Substitutions in a nanobody designed against a cyanobacterial DUF2808 domain-containing protein

The target was a DUF2808 domain-containing protein from Cyanobacteriota: MIRFQRLFAATLGVATSLALAPGMLVPSVEASPEPLMAQADAMDQVDATDIPCTKLQEVTTGETEVRKRIQNRVVARSNWHTDFLVPNSPEFDYYVALVTVENTGPYHLDIHLRLPQGGSEPAFSGRADVEAGTTYVIPFQSPTGRHPAVVNARLGGVNGNYYSISVAACES

The starting nanobody, numbered sequentially along its chain, was: EVQLQASGGGLVQAGGSLRLSCAASRSNFRIISFGWYRQAPGKQRELVASIFSRNFDVYPDSVKGRFAISRDNAENTVYLQMNSLKPEDTAVYYCNTITSSFESFWGQGTQVTVSS

This is the structural model for those sequences.
């Protein structure tokens, strides 16, 4: 919440709000203990550009992409949260959420990283008015550089609207 | 700060092709992704293509199979090959980068007009 207010999403205006697009709303979290660019450049520039991303499995279905209908006011069966499992290895540099909306309307997305020993870190927060059929690419990272066990995506909006979501983990 | 220079737009007949290019200036941080976005009058800017690694490129259904993104890391340049163009592809096309510091930078845009 507080980090969302400090992100430049509010300073970039509304009409070109890229809150869900290029990751302009990626938290400017200076939690990385060292610049990943310096480390990647020193080790293997060619290999860093070819390392594939890994699609994460959703905890309940085992699927890598999940289609959901927004259901508000259902406390015991809230479907706002979608959890993706993060493998213990390899070490991942960043993550990318892909969100495709089926219905025009407002949407809001919060992403938290859940740590193996408990606790949660905010990694992304954004909202936008979105046209149906739009796909959003949302890169994010651990604000502390720690390796999470779960990527938790909380996506809300107009009751009854549909979206699809997936998360990929990228080594560099 | 990354500066982006987009080029390759123009007027083309429906069914035709265009290739956009966008060169990024040098940065102290590695570029982790390039993207192409477009904005038609009265519409929101929307993703057209994004590329993170060789096997992780993303397209909305509206352009999938017609458009192809590629990047040349040695030249810090991204390309968008647009085939089978339709009048509804008419828009200003913007390139974008995201660096390893998770900062995002945008180009000026280049107009693509597809006549019927």

Nothing was measured in the laboratory: every structure was predicted, and each outcome was judged from the computed interface.

The first variant was F56I+I98Q. In the binder, F56 of CDR2 lay against the target's strand residues C53, V96, L98 and A168, and I98 of CDR3 against target P139. The pair left a much weaker predicted binder, and the parent sequence was kept. No reliable complex emerged, so either the altered shape at 56 or the polar amide at 98 could have disturbed a hydrophobic contact.

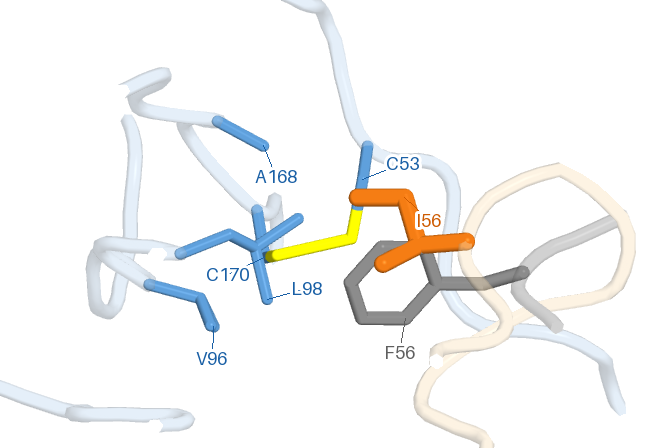
F56I near target C53, V96, L98 and A168, with the old side chain gray, the new one orange and target residues blue. Only one of the repeated predictions is pictured each time, with dashes for its possible hydrogen bonds; the text goes by what most predictions agree on, which may be fewer bonds.

N55R+S104W replaced a CDR2 asparagine that grazed target P52 and C53 and a CDR3 serine with no persistent contact. With these swapped in, the nanobody was predicted to bind much like the parent sequence, which was retained. In an altered pose, R55 made no lasting contact and W104 met target L25, an added hydrophobic contact that brought no evident net benefit.

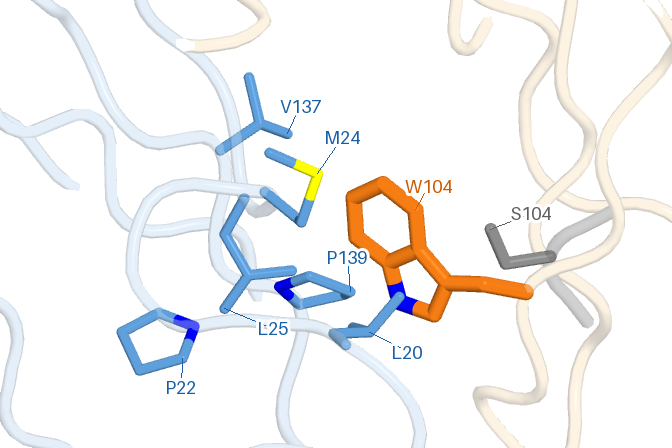
S104W near target L20, P22, M24 and L25.

F56I+S104L changed the binder's phenylalanine over target C53, V96, L98 and A168, along with the same unengaged serine. The prediction flagged a large loss of affinity, and the variant was dropped. Again the binder could not be placed reliably. F56I was common to both such cases, suggesting that β-branched isoleucine fitted this surface poorly, although it was never tested alone.

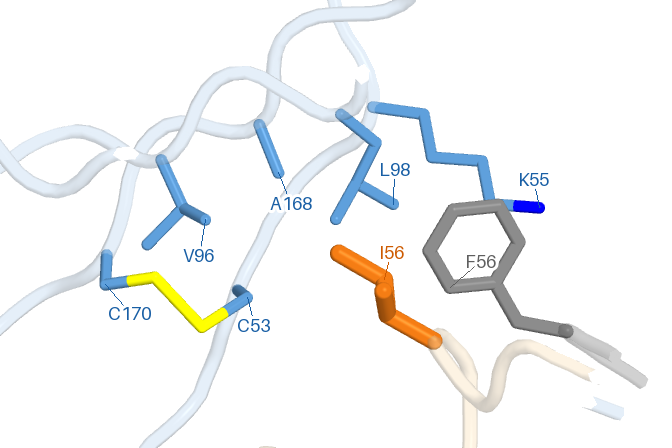
F56I near target C53, K55, V96, L98 and A168.

S27Q+N55S altered a CDR1 serine that made no regular contact and the asparagine at the edge of target P52 and C53. Predicted association was on par with the parent sequence, which stayed in place. Neither new residue engaged the target. As the binder moved, it gained contacts with target I51 and C170 but gave up those of R54 with target D50 and I98 with target P139, changes that may have offset each other.

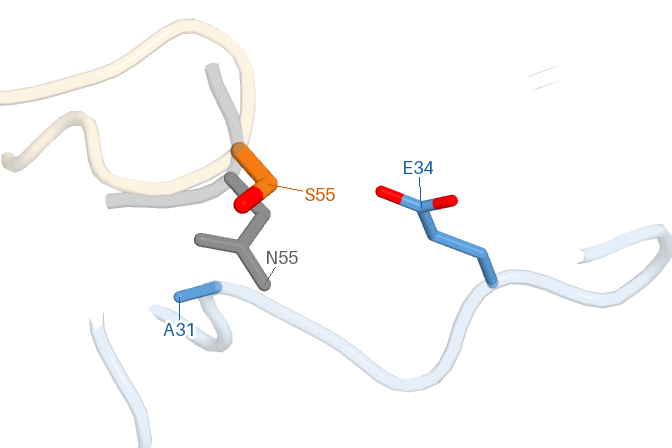
N55S near target A31 and E34, with the earlier binder superposed on the new pose.

S50F+F52W enlarged two CDR2 residues: S50, which brushed target V137, and F52, which rested on target Y94, V96 and V137. These substitutions left a far weaker predicted binder and were discarded. No dependable pose was found. Crowding was a plausible cause, since both larger side chains had to fit near target V137.

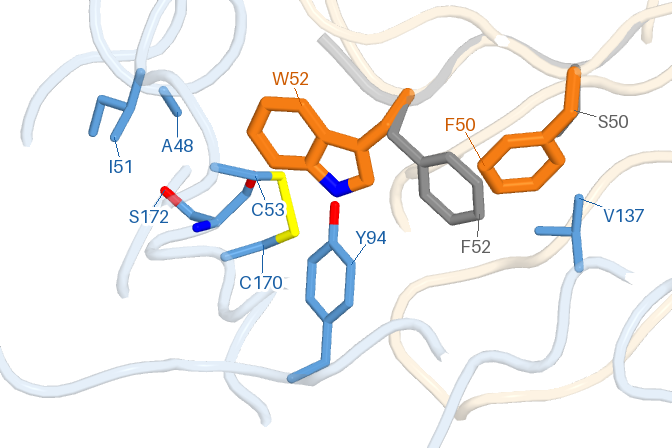
S50F+F52W superposed on the earlier design's pose, near target I51, C53, Y94 and V137.

F52L+R54Y removed the binder's ring from target Y94, V96 and V137, and the CDR2 arginine that lay against target D50. Once they were introduced, predicted binding fell far below that of the parent sequence, which was kept. L52 reached only target V96, Y54 found no stable partner, and the displaced binder lost the salt bridge from its R30 to target D93. Reduced hydrophobic coverage and the loss of a positive charge beside an aspartate may both have contributed.

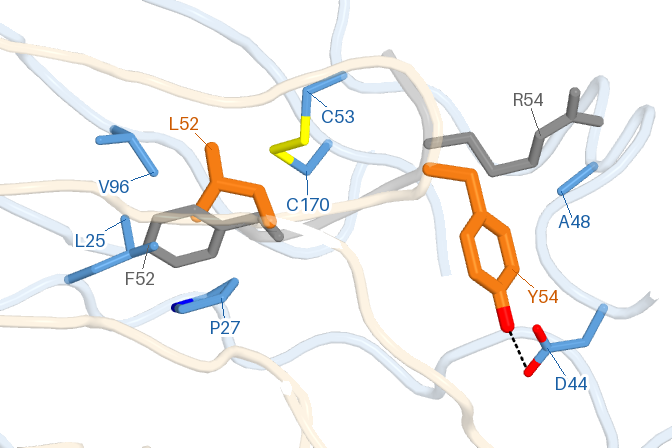
F52L+R54Y near target D44, A48, C53 and V96, with the earlier binder superposed on the new pose.

F52M+N96T paired another replacement of the ring on target Y94, V96 and V137 with a change to a CDR3 asparagine outside the interface. A loss of affinity was predicted, and the variant was set aside. The binder settled differently, with M52 touching only target V137 and its T96 still unengaged. A flexible methionine apparently could not reproduce the broad, flat face of phenylalanine.

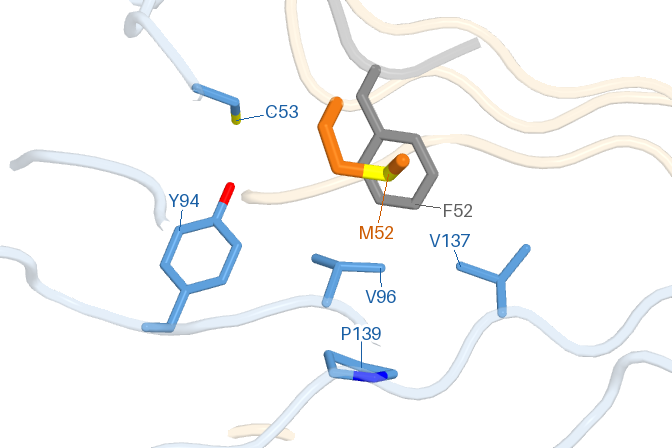
F52M near target Y94, V96, V137 and P139.

N28R+F29L changed two CDR1 residues, neither in sustained contact with the target. Predicted association was favored over the parent sequence, and this variant became the new parent. Neither new side chain engaged the target, although the pose adjusted and binder F56 gained target C170. The contacts did not clearly explain the gain.

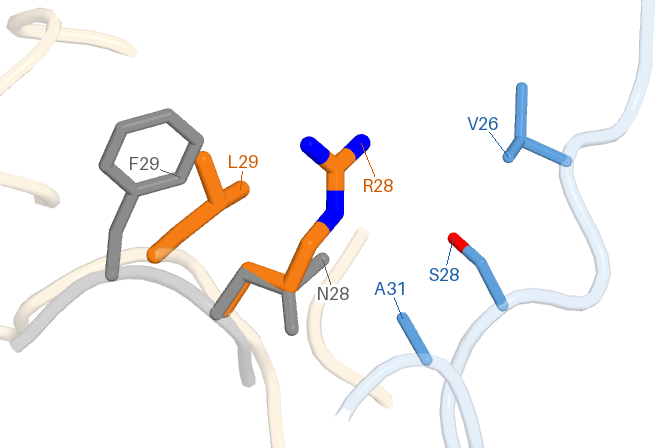
N28R+F29L near target V26, S28 and A31, with the earlier binder superposed on the new pose.

I31R+F56L replaced an unengaged CDR1 isoleucine and the phenylalanine now covering target C53, V96, L98, A168 and C170. The pair left a stronger predicted binder and was carried forward. R31 lightly approached target D44 and A48, while L56 kept target C53, V96 and A168. In the adjusted pose, binder N55 met target P52 and hydrogen-bonded to the backbone of target C53. Neither substitution could be credited alone, but position 56 evidently did not require a ring. Leucine branches farther from the backbone than isoleucine, which may explain their different results.

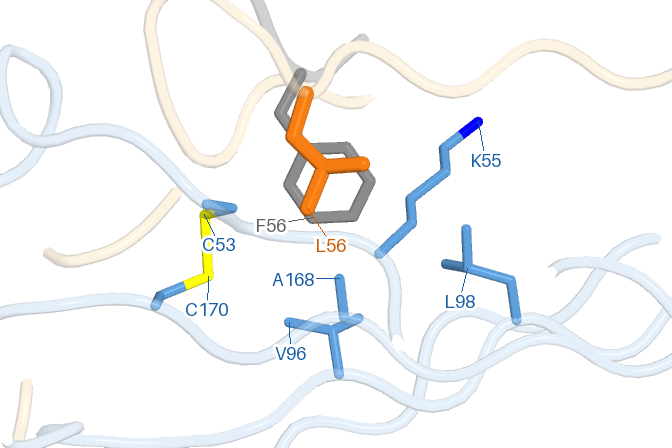
F56L near target C53, V96, L98, A168 and C170.

L29V+F52M shortened a binder leucine that skimmed target D44 and again replaced the ring on target Y94, V96 and V137. With both in place, the nanobody was predicted to bind far more weakly, and neither was kept. V29 made no lasting contact, and M52 held target V96 and V137 but not Y94. The binder also moved, separating its L56 from target C53 and its V58 from target V137. This suggested that F52 helped to seat its neighbors.

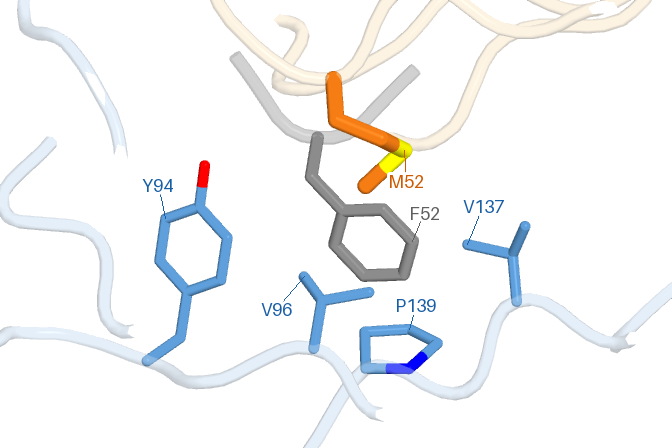
F52M near target Y94, V96, V137 and P139.

F52L+R54K changed the same phenylalanine together with R54, whose backbone now hydrogen-bonded to that of target T49. The prediction pointed to lower affinity, so the parent sequence stood. K54 preserved the backbone bond, and L52 touched target V96, L98 and V137 in a changed pose. Every leucine or methionine tried at 52 had now lost target Y94, making that contact a likely reason for the preference for phenylalanine.

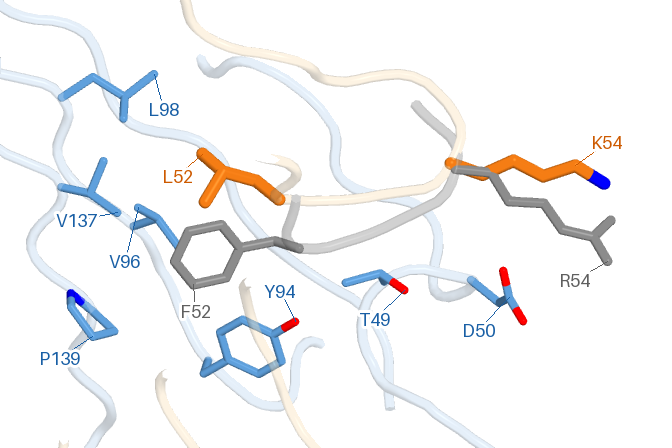
F52L+R54K near target T49, D50, Y94, V96 and V137.

S100R replaced a CDR3 serine that only just reached target Q141. Predicted association was favored over the parent sequence, and the substitution was adopted. R100 lay along target D93 and Y94, formed a salt bridge with D93, and hydrogen-bonded to the D93 backbone and to Q141. As the only substitution, it could be credited with the gain, probably because its long, positively charged side chain reached acidic and polar groups that serine could not.

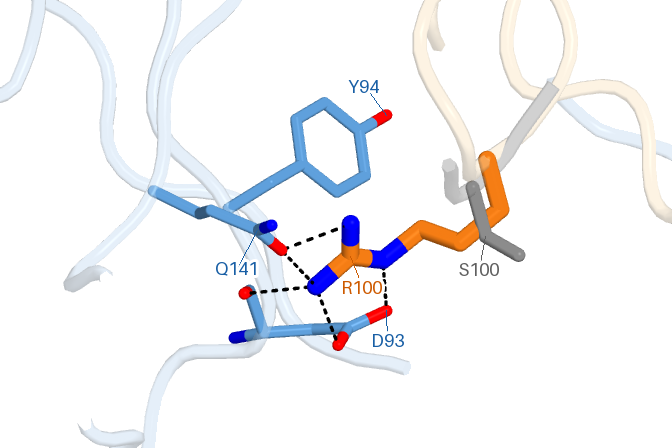
S100R near target D93, Y94 and Q141.

L56M+F102W altered the binder's leucine, by now resting on target C53 and A168, and a CDR3 phenylalanine set against target Y94, P139, F140 and Q141. The result was a much weaker predicted binder, which was not kept. W102 retained the same partners and M56 added target T54 and K55, but the binder moved, losing the F52 contact with target V137 and the N55 bond to target C53. The longer or bulkier side chain may have displaced CDR2, at a cost that new contacts did not repay.

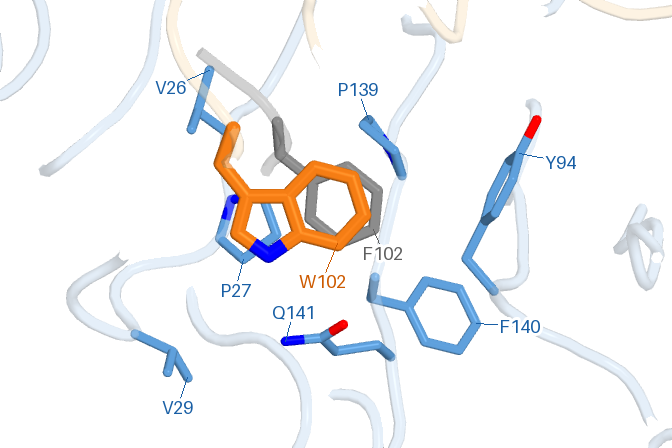
F102W near target Y94, P139, F140 and Q141, with the earlier binder superposed on the new pose.

R28T+S53G replaced a CDR1 arginine on the fringe of target A38 and D41 and a CDR2 serine lying against target T49. With these swapped in, predicted binding was about equal to that of the parent sequence, which was retained. In a rearranged complex, T28 grazed target E30, and G53 sat loosely beside target T49 to I51, C53 and Y94. Binder R31 gained a salt bridge to target D47 while framework K43 lost one to target E131, perhaps an even exchange.

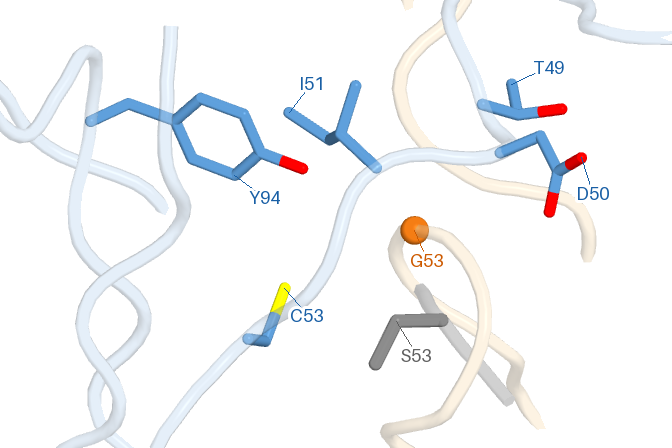
S53G near target T49, D50, I51, C53 and Y94, with the earlier binder superposed on the new pose.

I32R+R54K changed a CDR1 isoleucine that leaned on target Y94 and the arginine that bonded to the backbone of target T49 and formed a salt bridge with target D50. A large loss of affinity was predicted, and the variant was rejected. No trustworthy pose remained. Because lysine had earlier preserved the backbone bond, a charge replacing the hydrophobic contact at 32 was the likelier cause, although R54K was never tested alone.

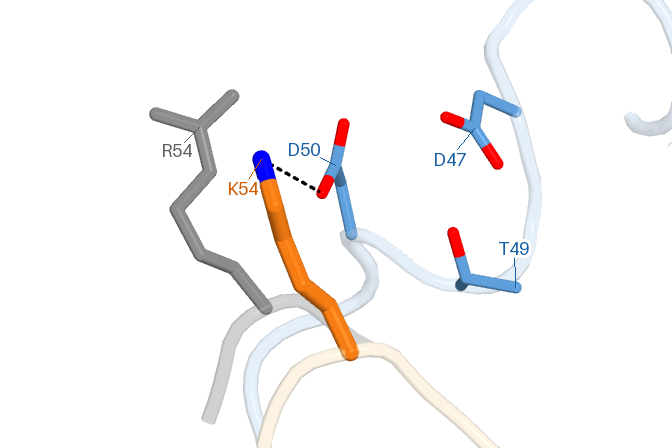
R54K near target D47, T49 and D50.

The best design overall carried N28R+F29L+I31R+F56L+S100R. It had a confidently modelled interface and was predicted to bind far better than the starting nanobody. Its sequence was: EVQLQASGGGLVQAGGSLRLSCAASRSRLRRISFGWYRQAPGKQRELVASIFSRNLDVYPDSVKGRFAISRDNAENTVYLQMNSLKPEDTAVYYCNTITRSFESFWGQGTQVTVSS

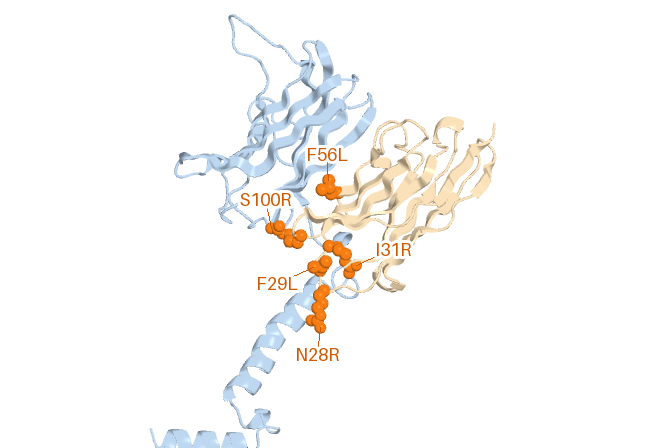
The final complex, with the target pale blue, the binder pale orange and side chains that differ from the start as orange spheres.

Taken together, the predictions favored hydrophobic coverage of the target's strands, bordered by positive charges facing its aspartates. In the binder, this meant phenylalanine at 52 over target Y94, V96 and V137, supported by I32 on target Y94, V58 on target L98 and V137, and I98 and F102 around target P139. Position 56 accepted leucine or phenylalanine against target C53 and A168. Arginine at 100, joining R30 at target D93, gave the only gain traceable to one substitution, while R54 paired with target D50. Binder positions 27, 28, 53 and 55 appeared more tolerant. The predictions disfavored every variant that replaced F52 or R54, placed isoleucine or methionine at 56, introduced polarity at 32 or 98, or enlarged 50 or 102. All of these were paired substitutions, and the repeated results for F52 gave the firmest guidance on what to preserve.